Tuning a minibinder against an anti-sigma factor antagonist

The target is an anti-sigma factor antagonist from Streptomycetaceae.

Target sequence: MTLESGGAAVGRFTVTENGSPGEQGESVLRLTGELDHDSAPTLRTAFARWDDAGATRVLVDCSGLDFCDSTGINLLLDARTRAQARGGIVALVGMTPRVARVFEITGAATLFPRYASLAEARTAAAD

Starting binder sequence: SREQLEADKEYIRELIERYRRLKARGEGEQYKKDVKHMIYLKIKDAPGAKEEYLKLLEELENA

This is the structural model for those sequences.
């Protein structure tokens, strides 16, 4: 067996944070797993750190996100509101078709800049 | 499309199952309201499937 501490956990959700992955000093939050009622506090904590840092361009990399419920959507909308209050944005990157459909069903899809990849998001910033 | 409708319904049923687990813990009042709102949005956006979404609303209310 592999190490118990490093083994795959059903329903495990993680956030990987990068403070300046691009030339514009943007922040990247990479999501892995399921964003739901039980995992939302993990992402909320990450957003609080970037809010405290005054981040103005937060890219949420959803390429590893397998599921998102209404709690996750509301958390992202709240983060968007706080970013807008400081002149910033929250953008969604790399959503799978299943997760993208969730944003469409909830009516949230039009509220976020959306990109297929980090490369596309960085190109848009250069404009 | 029929495939998209079934996928949307499957997603809503997944939310209802997650609600049941929250309710069993004494939580989920707002979660239920959010799922209910989502169902109403789907009825508005897909009126030809209204009856199927009303069945999901009944499932939610009986959860």
């Amino acid at each position: 067996m592999t190490l118990e501490s490093g083994g795959a956990a059903v329903g495990r959700f993680t956030v990987t944070e990068n403070g300046s992955p691009g030339e514009q000093g943007e922040s990247v939050l990479r999501l892995t797993g399921e964003l739901d009622h039980d995992s939302a506090p993990t992402l909320r904590t990450a957003f609080a750190r970037w809010d405290d840092a005054g981040a103005t361009r937060v890219l949420v990399d959803c390429s590893g996100l397998d599921f998102c419920d209404s709690t996750g959507i509301n958390l992202l909308l709240d983060a968007r509101t706080r970013a807008q209050a400081r002149g910033g944005i929250v953008a969604l990157v790399g959503m799978t078709p299943r997760v993208a459909r969730v944003f469409e069903i909830t009516g949230a899809a039009t509220l976020f800049p959306r990109y297929a990849s980090l490369a596309e998001a960085r190109t848009a910033a250069a404009d | 499309s029929r495939e998209q409708l079934e996928a949307d319904k499957e997603y809503i049923r997944e939310l209802i199952e997650r609600y049941r687990r929250l309710k069993a813990r004494g939580e989920g009042e707002q979660y239920k309201k959010d799922v209910k709102h989502m169902i109403y949005l789907k009825i508005k956006d897909a009126p030809g499937a209204k009856e199927e979404y009303l069945k999901l609303l009944e499932e939610l209310e009986n959860a």

Every structure here is a computed model, and every binding outcome is a prediction drawn from such models rather than a measurement.

The binder's Tyr11 rests against the target's Phe67 and Val102 and hydrogen-bonds to its Cys68 backbone, while binder Leu22 lies against target His37. Does Tyr11Trp/Leu22Phe raise, lower or preserve binding? It lowers predicted binding sharply, so the starting design remains the parent sequence. Both new rings keep the old contacts, with Trp11 also reaching target Ile105 and Phe22 target Asp38. Elsewhere, binder Met38 trades target Ile105 for Ser70, and binder Asp34 loses its hydrogen bond to target Asn74. The added bulk may disturb the fit, though neither mutation can be blamed alone.

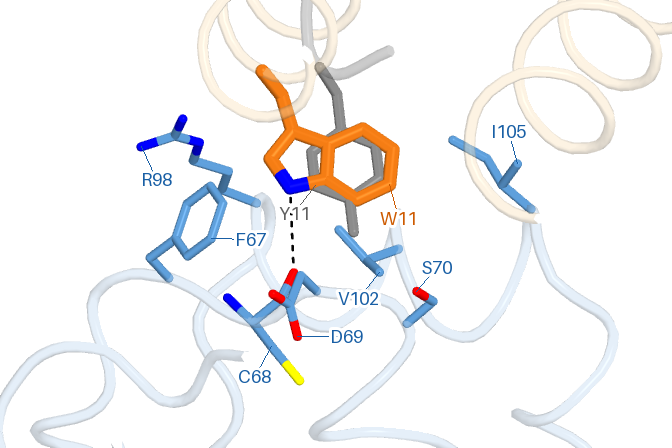
Tyr11Trp, with the old side chain gray, the new one orange, and target residues including Phe67, Val102 and Ile105 blue. The close-ups each come from a single predicted structure, whose polar contacts are dashed; the text follows the consensus of the predictions, so the two can differ.

Arg18, on the binder's first helix, forms salt bridges with target Glu34 and Asp36 and leans on target Phe67. Should we expect Arg18His to boost binding? No, expect a steep decline. The mutant has no reliable placement on the target. Histidine is shorter and mostly uncharged, so it probably cannot engage the acidic pair.

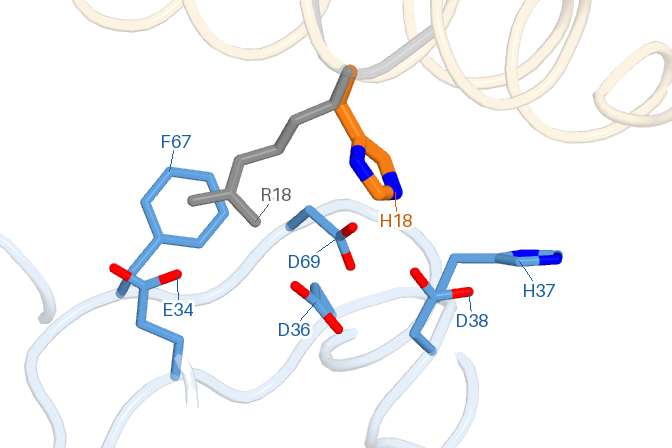
Arg18His, overlaid on the parent complex near target Glu34, Asp36 and Phe67.

Tyr11Met/Leu41Val replaces the ring beside target Phe67 and Val102 and shortens a second-helix leucine that grazes target Ile105 and Thr106. If the budget covers only mutants that improve binding, does this one qualify? It doesn't; predicted binding falls a long way, and no convincing complex emerges. Losing tyrosine's ring and hydrogen bond is a plausible cause, but the valine may contribute.

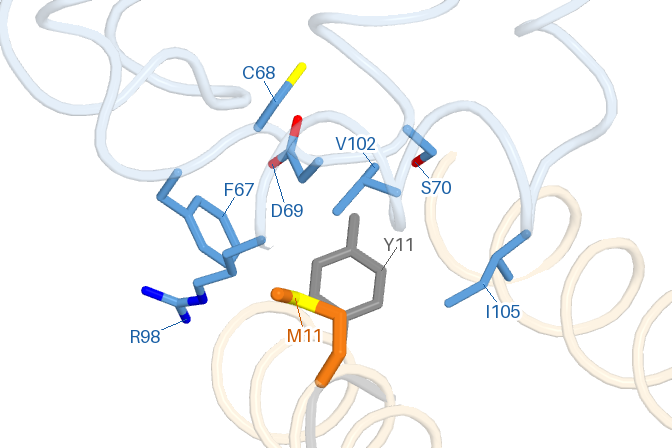
Tyr11Met, overlaid on the parent complex near target Phe67, Cys68 and Val102.

Ala7, on the binder's first helix, makes no lasting contact with the target. Plainly put, does Ala7Gln help or harm binding? Neither, really, in the prediction, and the parent sequence stays. Binder Asp34 gains a hydrogen bond to target Ser70, but the glutamine finds no steady partner, which probably explains its indifference.

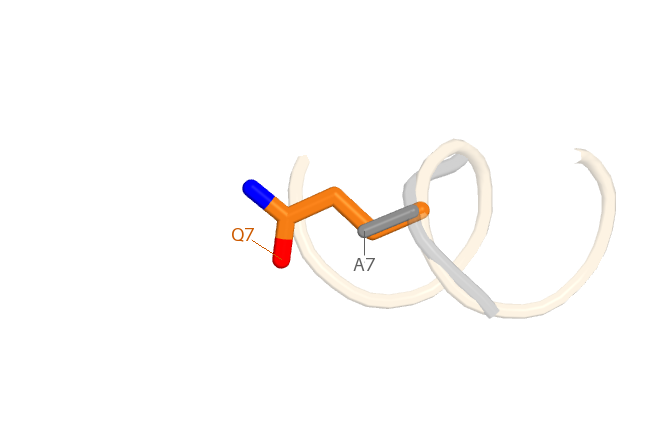
Ala7Gln, with no target residue close enough to draw.

Gly48 sits in a binder loop, also without a steady target contact. Is Gly48Ala expected to enhance or reduce affinity? It is expected to enhance it, and this mutant becomes the parent sequence. Ala48 does not engage the target either, but contacts shift elsewhere. Binder Glu14 gains a salt bridge to target Arg98, binder Leu41 settles against target Ile105, and binder Asp34 moves its hydrogen bond from target Asn74 to Ser70. Binder Leu15 and Glu27 let go of target Asp69 and His37, respectively. Alanine restricts the backbone more than glycine and may steady the loop, though no direct contact explains the gain.

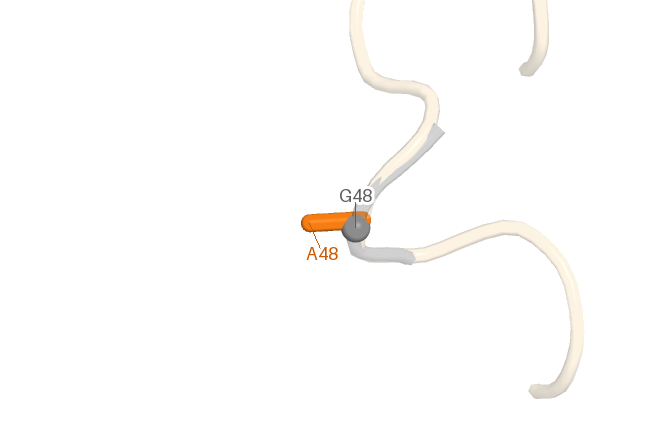
Gly48Ala, with the two binders superimposed and no target residue close enough to draw.

On the binder's second helix, Tyr31 lies against target His37 and Asp69 and hydrogen-bonds to the latter, while Leu41 now covers target Ile105 and Thr106. Does Tyr31His/Leu41Met raise, lower or preserve binding? It lowers modelled binding greatly. His31 only brushes target Asp69, Met41 has no steady contact, and binder Asp45 loses the parent's salt bridge to target Arg101 and its contact with target Ile105. The helix seems to loosen at two places at once.

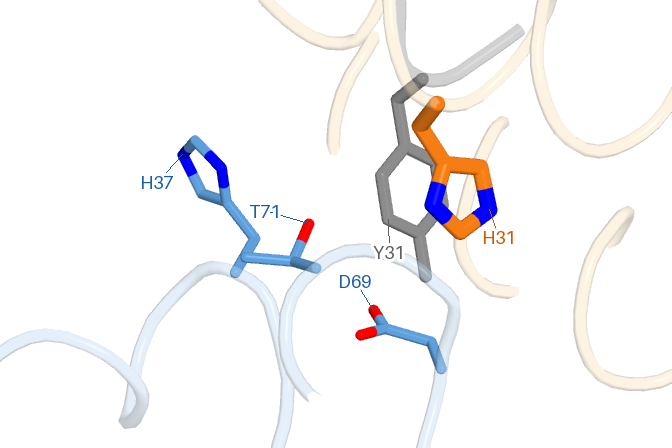
Tyr31His beside target His37, Asp69 and Thr71.

Binder Tyr40, on the same helix, has no regular partner on the target. Should we expect Tyr40Asn to boost binding? No, expect a decline. Asn40 has no partner either. Some contacts from the starting design return, but binder Leu41 and Asp45 leave target Ile105, and the Asp45 bridge to target Arg101 breaks. The tyrosine may support the binder's own fold and so position its neighbours.

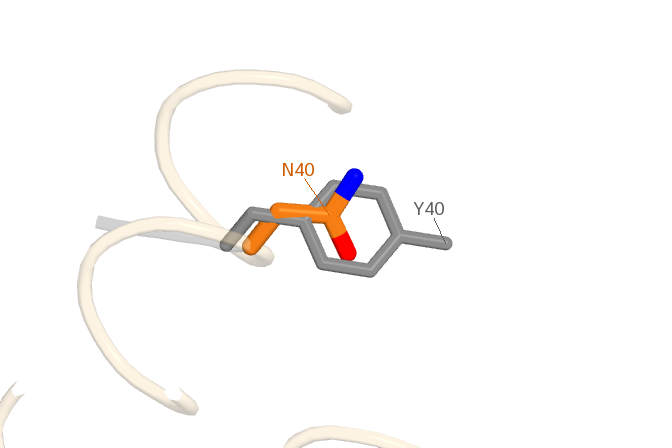
Tyr40Asn, with the two binders superimposed and no target residue close enough to draw.

Leu41Met by itself alters the leucine covering target Ile105 and Thr106. Does it qualify on a budget reserved for improvements? It doesn't; predicted binding goes down. Met41 merely skims target Thr106, and binder Asp45 again loses target Arg101 and Ile105. Branched leucine apparently fits this patch better than flexible methionine. The drop is smaller than with Tyr31His/Leu41Met, suggesting that Tyr31His does damage of its own in that pair.

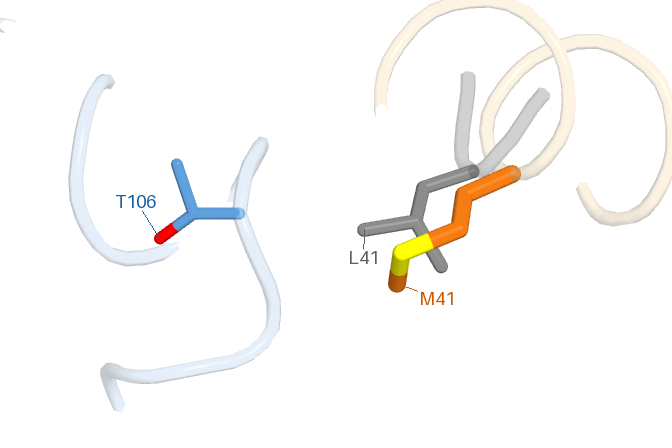
Leu41Met beside target Thr106, with the two binders superimposed.

Binder Met38 lightly touches target Val102, Ile105 and Thr106, whereas binder Lys44 makes no steady contact. Does Met38Leu/Lys44Ala help or harm? It harms predicted binding. Leu38 presses against target Ile105, but binder Leu41 loses its hold on that residue and target Thr106, and binder Asp45 loses its salt bridge. The two leucines may compete for one surface, although an effect of Lys44Ala cannot be excluded.

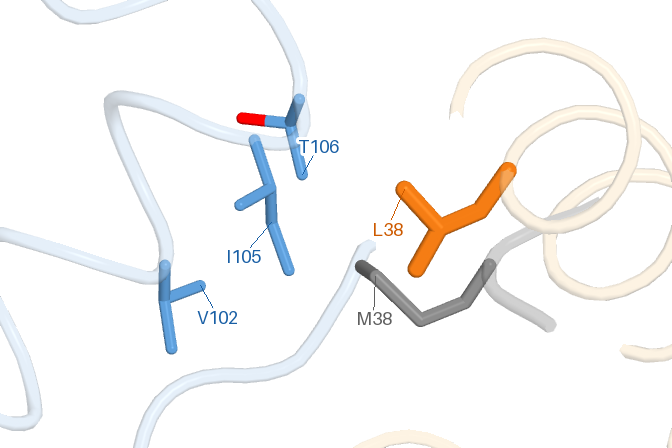
Met38Leu beside target Val102, Ile105 and Thr106.

Tyr31Thr/Leu41Arg changes the tyrosine at target His37 and Asp69 along with the leucine at target Ile105 and Thr106. Is it expected to enhance or reduce affinity? It is expected to reduce it severely, and the mutant finds no dependable binding position. Threonine is probably too short to stand in for tyrosine, and arginine brings a charge to a largely nonpolar patch. Either could be responsible.

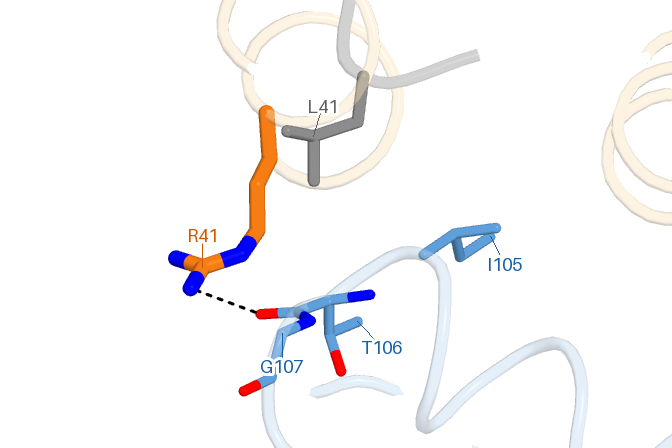
Leu41Arg beside target Ile105, Thr106 and Gly107.

Arg18Lys/Lys44Glu swaps the arginine bridging target Glu34 and Asp36 for another positive residue and reverses a charge that has no steady target partner. Does it raise, lower or preserve binding? It lowers predicted binding drastically, leaving the arrangement of the complex uncertain. Lysine's single amino group may not span two carboxylates as arginine's broad guanidinium can, but the second mutation clouds that reading.

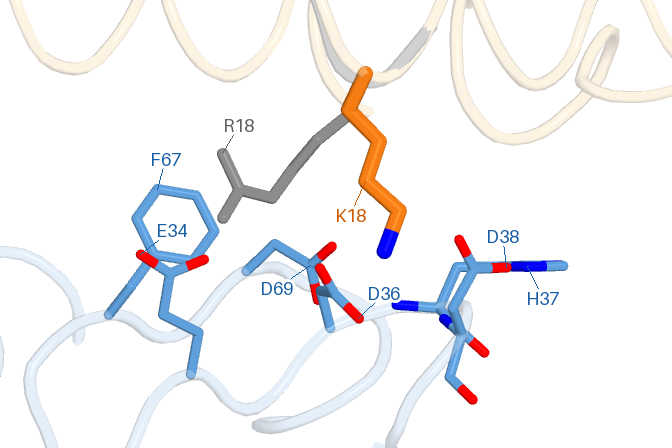
Arg18Lys, overlaid on the parent complex near target Glu34, Asp36 and Phe67.

Binder Ala7 still lacks a steady target contact in the parent sequence carrying Gly48Ala. Should we expect Ala7Gln to boost binding in this background? No, expect essentially no change. Gln7 again finds no partner and the other contacts hold, so the position seems to tolerate the swap. The mutation is not kept.

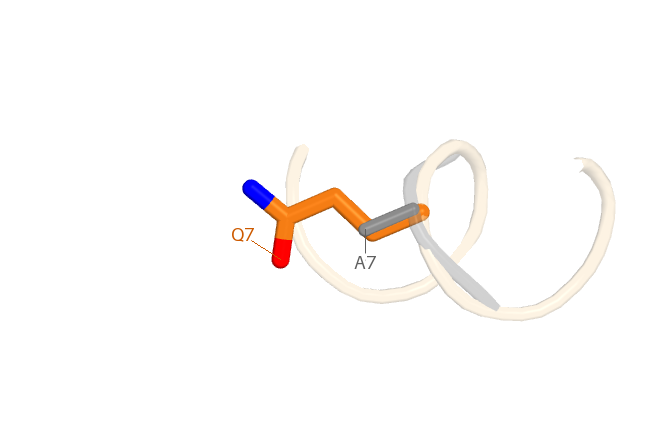
Ala7Gln in the Gly48Ala background, with no target residue close enough to draw.

Arg18Met/Leu22Arg removes the charge facing target Glu34 and Asp36 and adds one a helical turn along, where leucine meets target His37. Does it earn a place in an improvements-only budget? It doesn't; computed binding plunges, with no trustworthy bound structure. A nearby positive charge apparently cannot replace the original salt bridges, and losing the leucine may add to the cost.

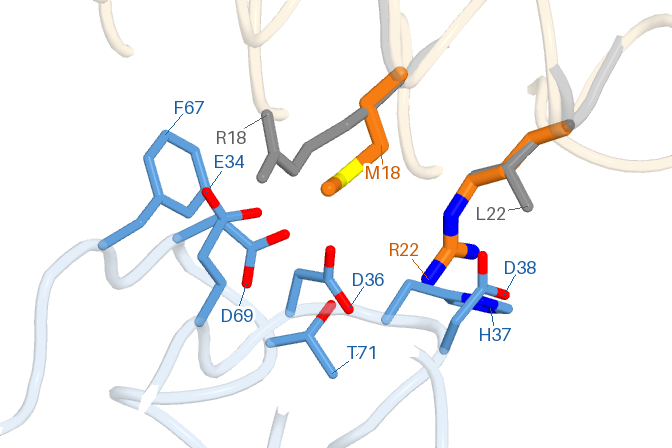
Arg18Met/Leu22Arg, overlaid on the parent complex near target Glu34, Asp36, His37 and Asp38.

Binder Asp8 forms a salt bridge with target Arg101, and binder Tyr11 meets target Phe67, Cys68 and Val102. In plain terms, does Asp8Asn/Tyr11Lys help or harm? It harms predicted binding badly, and the binder cannot be placed with confidence. Neutralizing the acid while putting a lysine against nonpolar residues probably undoes both kinds of contact, though their shares are unknown.

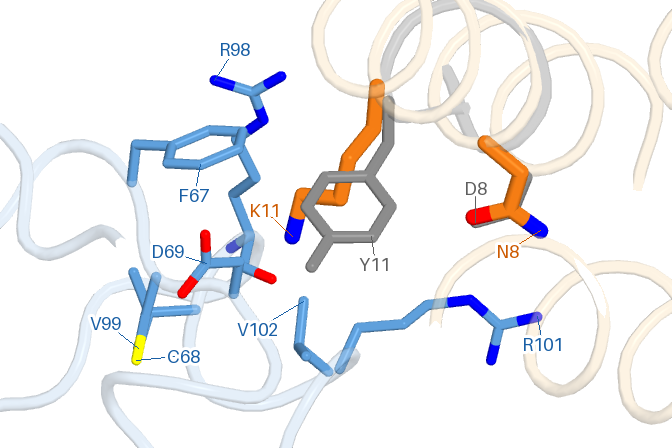
Asp8Asn/Tyr11Lys, overlaid on the parent complex near target Phe67, Arg98, Arg101 and Val102.

Arg18Trp puts a large aromatic ring where arginine touches target Phe67, Glu34 and Asp36. Is it expected to enhance or reduce affinity? It is expected to reduce it greatly. The modelled binder sits differently, with Trp18 against target Pro21 and Arg49. This probably reflects the loss of the salt bridges at the original site more than any attraction to the new one.

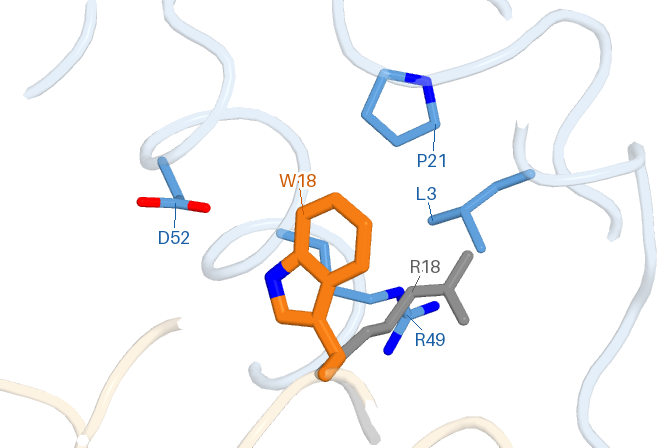
Arg18Trp near target Leu3, Pro21, Arg49 and Asp52, with the two binders superimposed.

Arg18Leu offers the same target phenylalanine and acidic pair a smaller, helix-friendly nonpolar residue. Does it raise, lower or preserve binding? It lowers predicted binding steeply, and no well-defined complex results. Leucine cannot pair with an acid. Taken together, the substitutions here suggest that the site needs arginine's combination of charge, reach and hydrogen-bonding geometry.

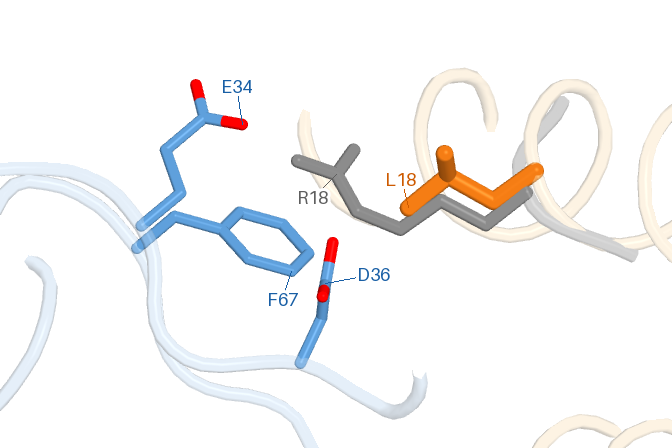
Arg18Leu, overlaid on the parent complex near target Glu34, Asp36 and Phe67.

Binder Gln4 lies against target Arg101, two helical turns from the tyrosine that meets target Phe67, Cys68 and Val102. With money only for better binders, does Gln4Trp/Tyr11Ile qualify? It doesn't; predicted binding drops heavily, and the binder's position is unresolved. Isoleucine is nonpolar but lacks tyrosine's flat ring and hydroxyl, which may explain the loss, although the bulky Trp4 could also interfere.

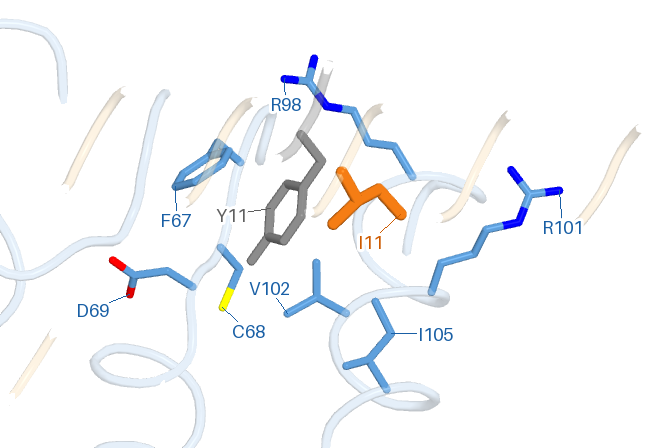
Tyr11Ile beside target Phe67, Cys68, Val102 and Ile105.

Leu41Lys places a long, charged side chain where leucine covers target Ile105 and Thr106. Should we expect a boost in binding? No, expect a decline. Lys41 makes only glancing contact with target Ile105, Thr106 and Gly107, and binder Glu14 and Asp45 lose their bridges to target Arg98 and Arg101, respectively. As with methionine, an unbranched chain seems to fill this spot less well than leucine.

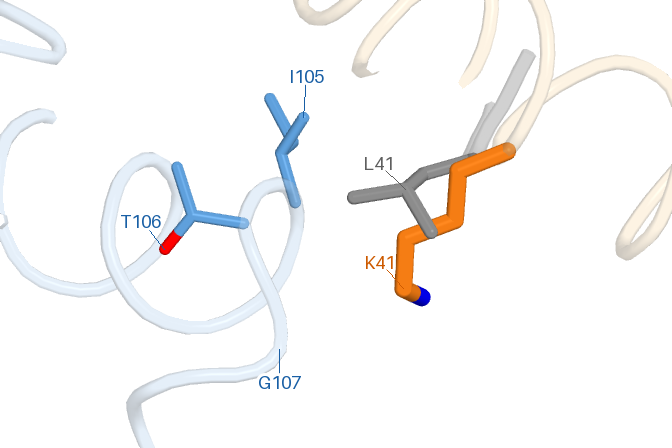
Leu41Lys beside target Ile105, Thr106 and Gly107, with the two binders superimposed.

On the binder's second helix, Glu29 has no steady target contact, and Lys42 sits near the similarly charged target Arg101. Does Glu29Ala/Lys42Phe help or harm? It helps predicted binding, and both mutations join the parent sequence. Phe42 rests on target Ile105, Ala29 has no steady partner, and binder Asp34 loses its contacts with target Ser70. Exchanging charge repulsion for nonpolar packing is the likely benefit, though neither mutation is tested alone.

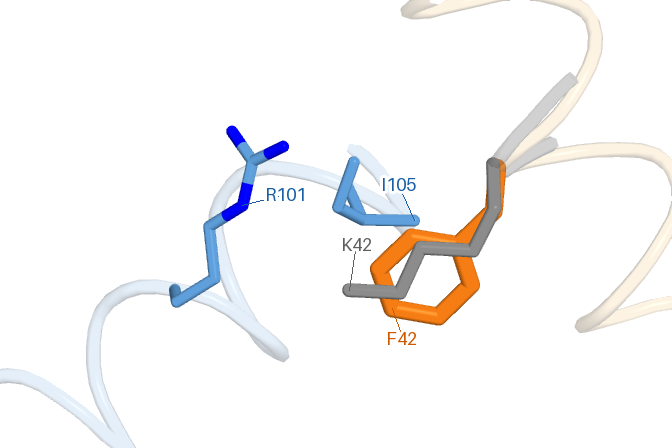
Lys42Phe beside target Arg101 and Ile105.

The best design overall carries Glu29Ala/Lys42Phe/Gly48Ala. It is predicted to bind far better than the starting design, through a confidently modelled interface.

Final binder sequence: SREQLEADKEYIRELIERYRRLKARGEGAQYKKDVKHMIYLFIKDAPAAKEEYLKLLEELENA

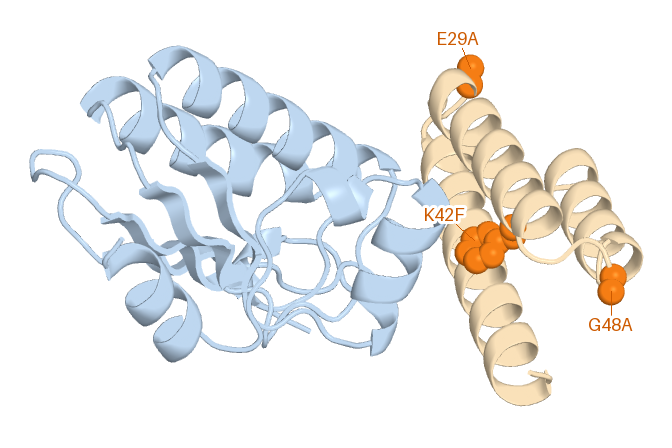
The whole final complex, with the target pale blue, the binder pale orange, and the side chains that differ from the start as orange spheres.

On the binder's first helix, the predictions favor arginine at position 18, bridging target Glu34 and Asp36, and tyrosine at 11, lying against target Phe67 and Val102 and hydrogen-bonding to the target's Cys68 backbone. Every mutant altering either fares far worse, although Tyr11 is only ever changed alongside another residue. Complementary charges surround them in the model: binder Asp8, Glu14 and Arg25 pair with target Arg101, Arg98 and Asp38, respectively, though none is tested on its own.

On the second helix, the predictions favor tyrosine at 31 for target His37 and Asp69, and a nonpolar cluster of Met38, Leu41 and Phe42 over target Ile105 and Thr106, with binder Asp45 bridging to target Arg101. Away from the interface, they favor keeping Tyr40 and having alanine at loop position 48, perhaps to hold the binder's shape. They argue against replacing Arg18 or Tyr11 even with similar residues, against methionine or a positive charge at 41, and, more tentatively, against leaving a positive charge beside target Arg101.